# Designing a minibinder for bacteriohemerythrin

The target is bacteriohemerythrin from Endozoicomonas ascidiicola, a member of a family of iron-containing, oxygen-binding proteins.

Target sequence: MAHRYTEDQPKYADKPLYIVWTDKLCIGVNIIDEQHRGLVCIINTFYHDYEIGASISTLRATLKMLEEYAAIHFETEERILESINYPNLEEHKIKHAELLLKTQQMQNEVQVETDSWKIIPFLKRWWIEHIFEEDRQFEHVFK

The binder is a 93-residue miniprotein.

Starting sequence: SLSEYLRNPTYLKVFARQLLEYYKDTGSVEEALKRFEAMLKYQFPRHEDEVSEFVEELKKSPELQRLVENYSSISLREYRREFARIVRKIVNR

Predicted structure:
Amino acid sequence: MAHRYTEDQPKYADKPLYIVWTDKLCIGVNIIDEQHRGLVCIINTFYHDYEIGASISTLRATLKMLEEYAAIHFETEERILESINYPNLEEHKIKHAELLLKTQQMQNEVQVETDSWKIIPFLKRWWIEHIFEEDRQFEHVFK
Amino acid sequence: SLSEYLRNPTYLKVFARQLLEYYKDTGSVEEALKRFEAMLKYQFPRHEDEVSEFVEELKKSPELQRLVENYSSISLREYRREFARIVRKIVNR
């Protein structure tokens, strides 16, 4: 616990690791919003398991679930954006591919319990930024 | 309501696997369900009473006990399918 606080995570020590879903996070497309809620569910499961000291096997299984579900979600989102000729589709697909690659890299880098602290900033930086910031760039297209 | 989340197939896939991982860690369905209840209360802090009621129904289910204890006899896909069936029986009463 102490060595995980002293490196670069003071704000995580001061705040709950739970993502609060609100209707403000909805894009307005039912399947996308449902899948975003599913991604938040996986992330919150990880935060809970991390806080209670779950085994590295449990934590890695949750990362694998995130990768598997994200691949389905990205394909769904890309098909929807393609169907409406979204002009920035290719840029969005590149960001999806980067996020999946980094998720796979994180699984390779996190093999033992002492690696598990790396997952929290990864989840906050990459997955939360995608759900709350990047996907909102196409929100207006469906209004 | 908690029931709306428990009808969502994505949530069911996550929860089925998480219960199994808790069982693998503890070797006990009873201990796995205690961790599972705590996790669900973490996910749904405004639905704690509904979570407690749901987990009590899981504890009473001989089908669930047998499913979890015998997970290695079937595929993960079959395990998730059976978990979902049991949950839907509880939720749709």
């Amino acid at each position: 616990m102490a060595h995980r606080y002293t490196e670069d995570q003071p704000k995580y020590a001061d705040k709950p690791l739970y993502i609060v879903w609100t209707d403000k996070l909805c894009i307005g497309v039912n399947i996308i919003d449902e899948q975003h809620r599913g991604l938040v569910c996986i992330i919150n499961t990880f935060y809970h398991d991390y806080e209670i000291g779950a085994s590295i096997s449990t934590l890695r299984a949750t990362l694998k679930m995130l990768e598997e579900y994200a691949a389905i979600h990205f394909e769904t989102e890309e098909r929807i954006l393609e169907s409406i000729n979204y002009p920035n589709l290719e840029e969005h697909k590149i960001k999806h591919a980067e996020l999946l690659l980094k998720t796979q890299q994180m699984q390779n880098e996190v093999q033992v319990e002492t690696d598990s602290w790396k997952i929290i900033p990864f989840l906050k930086r990459w997955w939360i930024e995608h759900i709350f910031e990047e996907d909102r760039q196409f929100e207006h297209v469906f209004k | 309501s908690l029931s709306e989340y428990l009808r969502n197939p994505t949530y069911l896939k996550v929860f089925a696997r998480q219960l199994l991982e808790y069982y693998k860690d503890t070797g006990s369905v009873e201990e796995a369900l205690k961790r599972f209840e705590a996790m669900l209360k973490y996910q749904f802090p405004r639905h704690e009473d509904e979570v407690s009621e749901f987990v009590e129904e899981l504890k009473k289910s001989p089908e669930l006990q047998r499913l979890v204890e015998n997970y290695s006899s079937i595929s993960l896909r079959e395990y998730r399918r059976e978990f979902a069936r049991i949950v839907r029986k509880i939720v749709n009463r």

The target's site is mostly helical, running from E34 to I52 and from T58 to Y69, with loop residues P16, Y18 and S55 alongside. All structures and binding outcomes here are computational estimates, and none has been measured. Each design is compared with its parent, the best design so far. The starting binder has no reliably modelled placement on the target.

## Design 1

Q: What follows from Y to R at position 5, F to Y at position 15 and A to P at position 38?

A: Predicted affinity decreases. Neither parent nor variant docks convincingly, so contacts offer no explanation. Proline could disturb the binder's third helix, but its effect is not isolated.

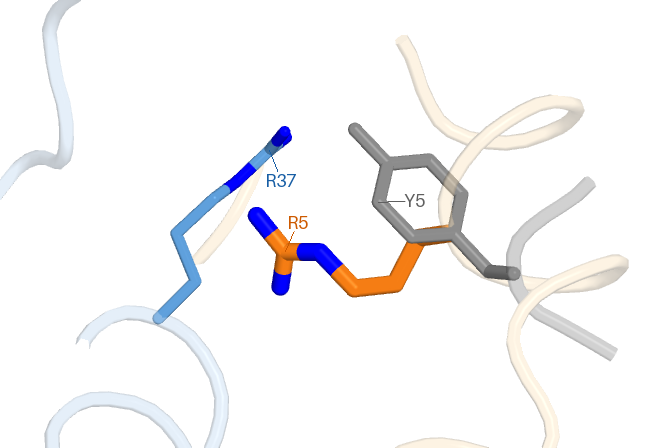
Y to R at binder position 5 near target R37, with the old side chain gray, the new one orange and target residues blue. These views use one predicted model apiece and draw its polar contacts as dashes; the discussion ignores those that don't recur across predictions.

## Design 2

Q: How does D to Y at position 25 fare?

A: The calculation is essentially indifferent. Trading an acid for an aromatic ring in the second helix leaves the placement uncertain, and the parent stays.

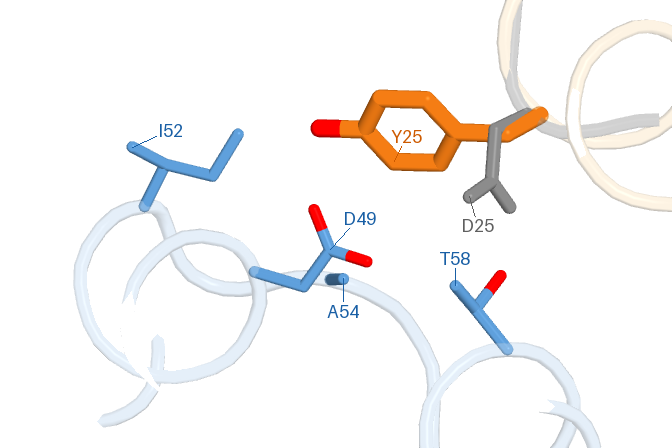
D to Y at position 25, with the old binder overlaid on the new pose, near target D49, I52, A54 and T58.

## Design 3

Q: What does M to A at position 39 do?

A: It is disfavored by the calculation. Alanine removes most of a hydrophobic side chain from the third helix. That bulk may matter, though there are no dependable contacts to confirm it.

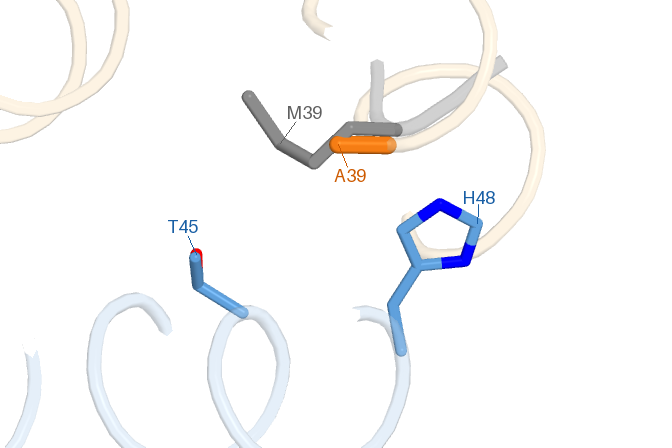
M to A at position 39, beside target T45 and H48.

## Design 4

Q: What about Y to V at position 22?

A: Predicted affinity is about unchanged. The second helix loses a ring and a hydroxyl, but with the binder still unplaced, this says little about their value at an interface.

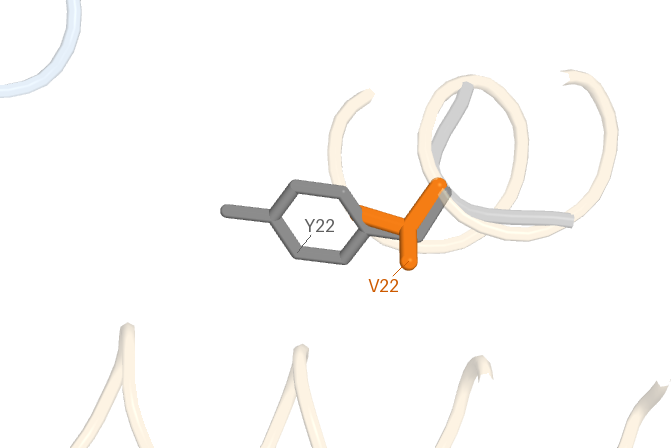
Y to V at position 22, with the old binder overlaid on the new pose and no target residue close enough to draw.

## Design 5

Q: How does F to Y at position 15 fare alone?

A: The calculation shows no real preference, and the added hydroxyl brings no settled pose. This suggests that the loss in design 1 involved its other edits or their combination.

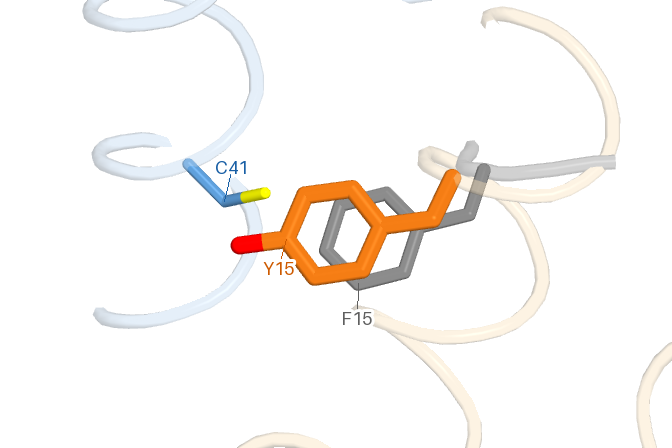
F to Y at position 15, beside target C41.

## Design 6

Q: What follows from V to K at position 14?

A: Predicted affinity decreases. A small hydrophobic residue in the second helix becomes long and charged. The position may prefer nonpolar surroundings, but neither model is reliable enough to tell.

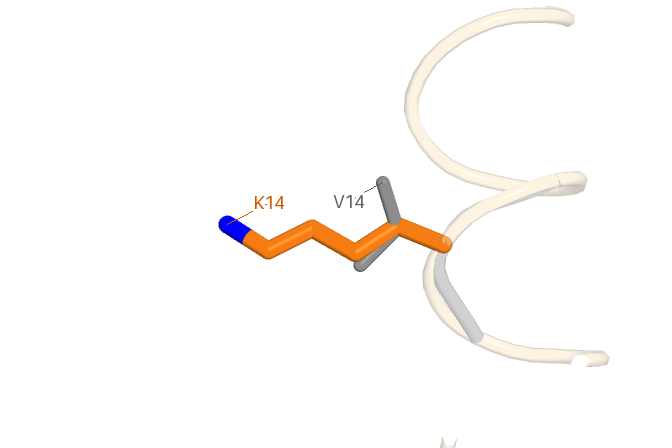
V to K at position 14, with the old binder overlaid on the new pose and no target residue within drawing range.

## Design 7

Q: How do F to A at position 15, A to R at position 38 and Y to R at position 42 fare together?

A: The set is disfavored by the calculation. It removes aromatic rings and adds positive charge to the third helix. Docking remains uncertain, and no single edit can be blamed.

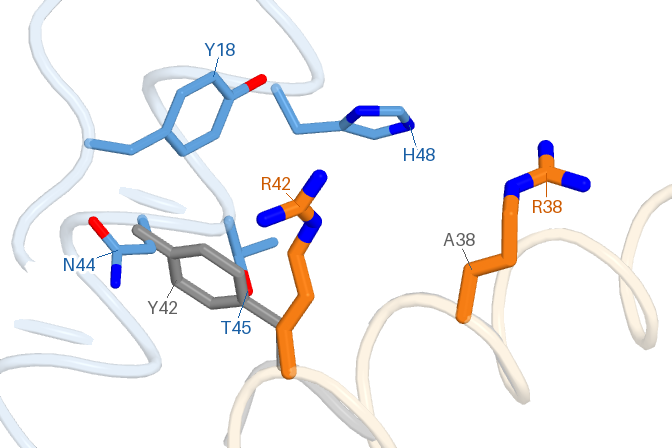
Y to R at position 42 and A to R at position 38, with the old binder overlaid on the new pose, near target Y18, N44, T45 and H48.

## Design 8

Q: What does M to L at position 39 do?

A: Predicted affinity increases greatly, and this design becomes the parent. Where the methionine version had no settled placement, L39 rests against target T45 and H48 in a well-defined complex. Leucine keeps the hydrophobic bulk that alanine lacked and is less flexible than methionine, which may help it seat against this helix.

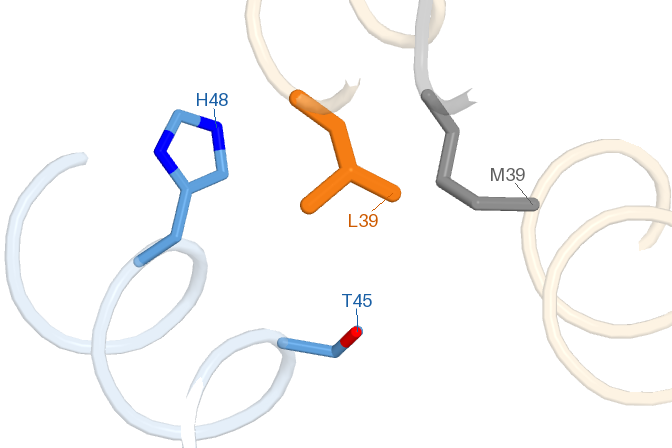
M to L at position 39, beside target T45 and H48.

## Design 9

Q: What is the effect of Y to D at position 42?

A: It is strongly disfavored by the calculation. Binder Y42 lies against target L17, N44 and H48 and hydrogen-bonds to the backbone of target Y18. D42 touches Y18 and hydrogen-bonds to H48, but is probably too short to replace the ring's broad packing.

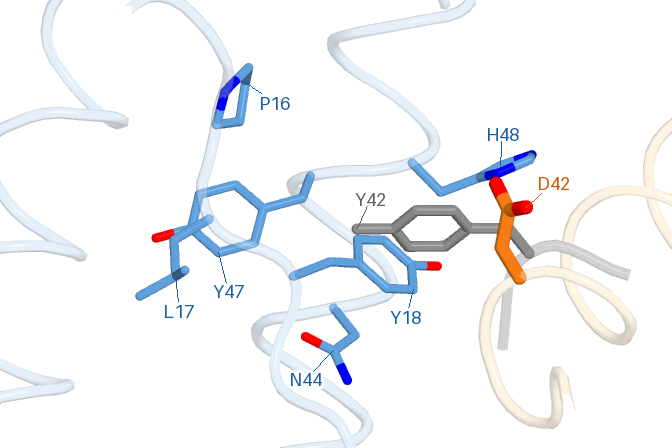
Y to D at position 42, among target P16, L17, Y18, N44, Y47 and H48.

## Design 10

Q: How does Q to T at position 18 fare?

A: Predicted affinity decreases. Binder Q18 packs against target T45 and hydrogen-bonds to D49 and T62, whereas T18 only grazes T45 and M65. Threonine seems too short to reach those polar partners. Elsewhere, binder V14 loses target M65, binder T10 meets target G38, and the third helix rearranges its contacts around target L17 and Y18.

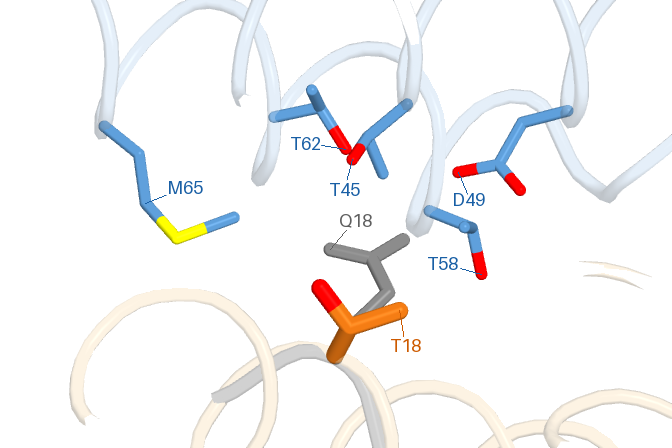
Q to T at position 18, among target T45, D49, T58, T62 and M65.

## Design 11

Q: What about Y to N at position 42?

A: Predicted affinity falls sharply. N42 touches target Y18 and hydrogen-bonds to it and H48, but gives up the tyrosine's packing on L17, N44 and H48. Since neutral asparagine suffers as aspartate does, losing the ring is a likelier cause than charge.

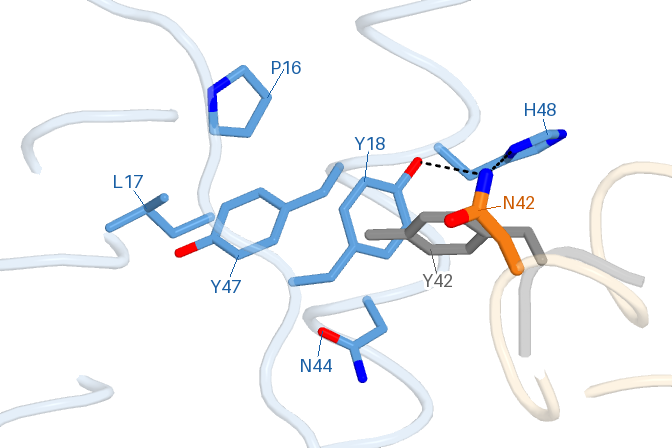
Y to N at position 42, among target P16, L17, Y18, N44, Y47 and H48.

## Design 12

Q: What follows from N to S at position 8, D to E at position 25 and E to D at position 30?

A: The set is favored by the calculation and becomes the parent. E25 keeps the aspartate's hydrogen bonds to target S55 and T58 and also reaches the S55 backbone. S8, in a loop, brushes target E34, where N8 had no lasting contact. Position 30 stays off the interface. The extra reach of E25 may help, but no edit is tested alone.

Binder Y42 also trades its L17 packing and Y18 backbone bond for packing on target Y18, which now hydrogen-bonds to the backbone of binder Q43. Design 10 shows the same shift, so it cannot by itself explain the gain.

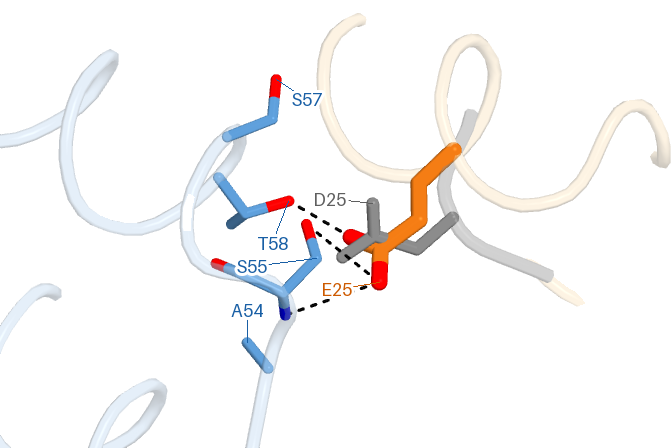
D to E at position 25, near target A54, S55, S57 and T58.

## Design 13

Q: How do F to E at position 15, E to S at position 25 and Q to V at position 43 fare?

A: Predicted affinity drops steeply, and the binder loses its defined placement. In the parent, F15 packs against target C41, E25 bonds to S55 and T58, and Q43 bonds to Y18, T45 and the C41 backbone. The edits put charge at a nonpolar contact, shorten an acceptor and remove an amide. Any of these could contribute.

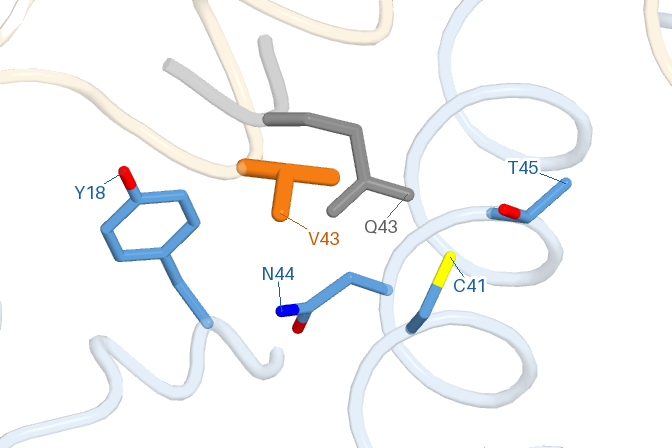
Q to V at position 43, near target Y18, C41, N44 and T45.

## Design 14

Q: What does E to K at position 25 do?

A: The calculation strongly disfavors it. E25 hydrogen-bonds to target S55 and T58, while the lysine variant has no trustworthy pose. Lysine reverses the charge and cannot accept hydrogen bonds, so it probably cannot replace a carboxylate against this loop and helix end.

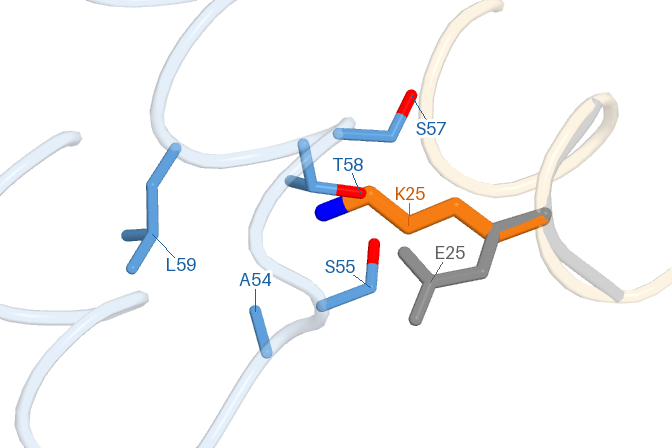
E to K at position 25, with the variant overlaid on the earlier pose, near target A54, S55, S57, T58 and L59.

## Design 15

Q: What is the effect of A to S at position 38?

A: Predicted affinity increases, making this the parent. A38 only skims target H48, whereas S38 hydrogen-bonds to it. The hydroxyl appears to add a polar link with little extra bulk, at a histidine already held by binder L39 and Y42.

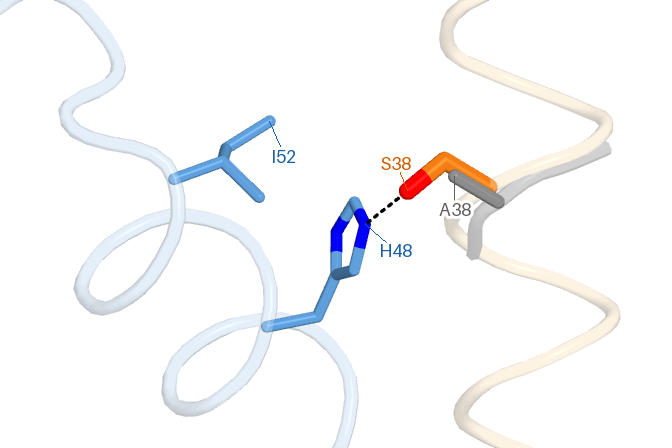
A to S at position 38, near target H48 and I52.

## Design 16

Q: How does R to Q at position 17 fare?

A: It is disfavored by the calculation. Binder R17 lies along target M65 and forms a salt bridge with E68. Q17 keeps the M65 packing and bonds to the A61 backbone, while binder T10 gains contacts with target G38 and Y69. These additions apparently do not make up for the lost charge pair.

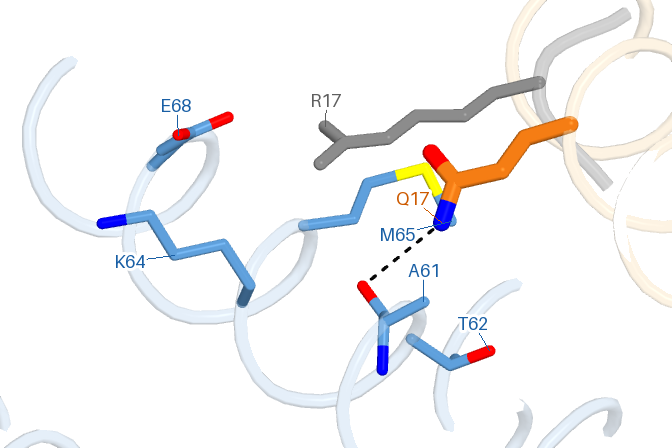
R to Q at position 17, among target A61, T62, K64, M65 and E68.

## What this target wants

Design 15 is the best overall, with a confidently modelled interface and far higher predicted affinity than the start. It carries S8, E25, D30, S38 and L39.

Final sequence: SLSEYLRSPTYLKVFARQLLEYYKETGSVDEALKRFESLLKYQFPRHEDEVSEFVEELKKSPELQRLVENYSSISLREYRREFARIVRKIVNR

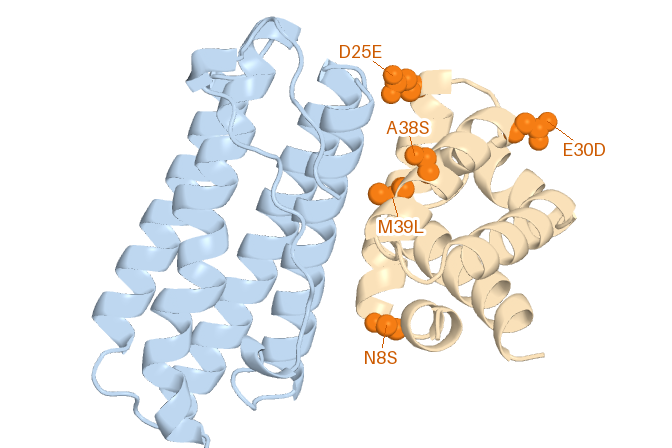
The final complex, with the target pale blue, the binder pale orange and side chains that differ from the start as orange spheres.

On the binder's third helix, the predictions favor leucine at 39 against target T45 and H48, tyrosine at 42 across N44 and H48, and a small hydroxyl at 38 for H48.

On the second helix, they favor a positive residue at 17 for target E68, a long amide at 18 for D49 and T62, and an acid at 25 for S55 and T58. Binder V14 and F15 cover the nonpolar patch around target C41, while Y22 and Q43 bond to D49 and T45, though none of these is tested alone in a well-placed binder.

The predictions argue against short polar residues at 42, shortening 18 to threonine, neutralizing 17, lysine at 14 or 25, and alanine at 39. Here a new hydrogen bond seems to help when it adds to existing packing, but not when it replaces a ring or a salt bridge.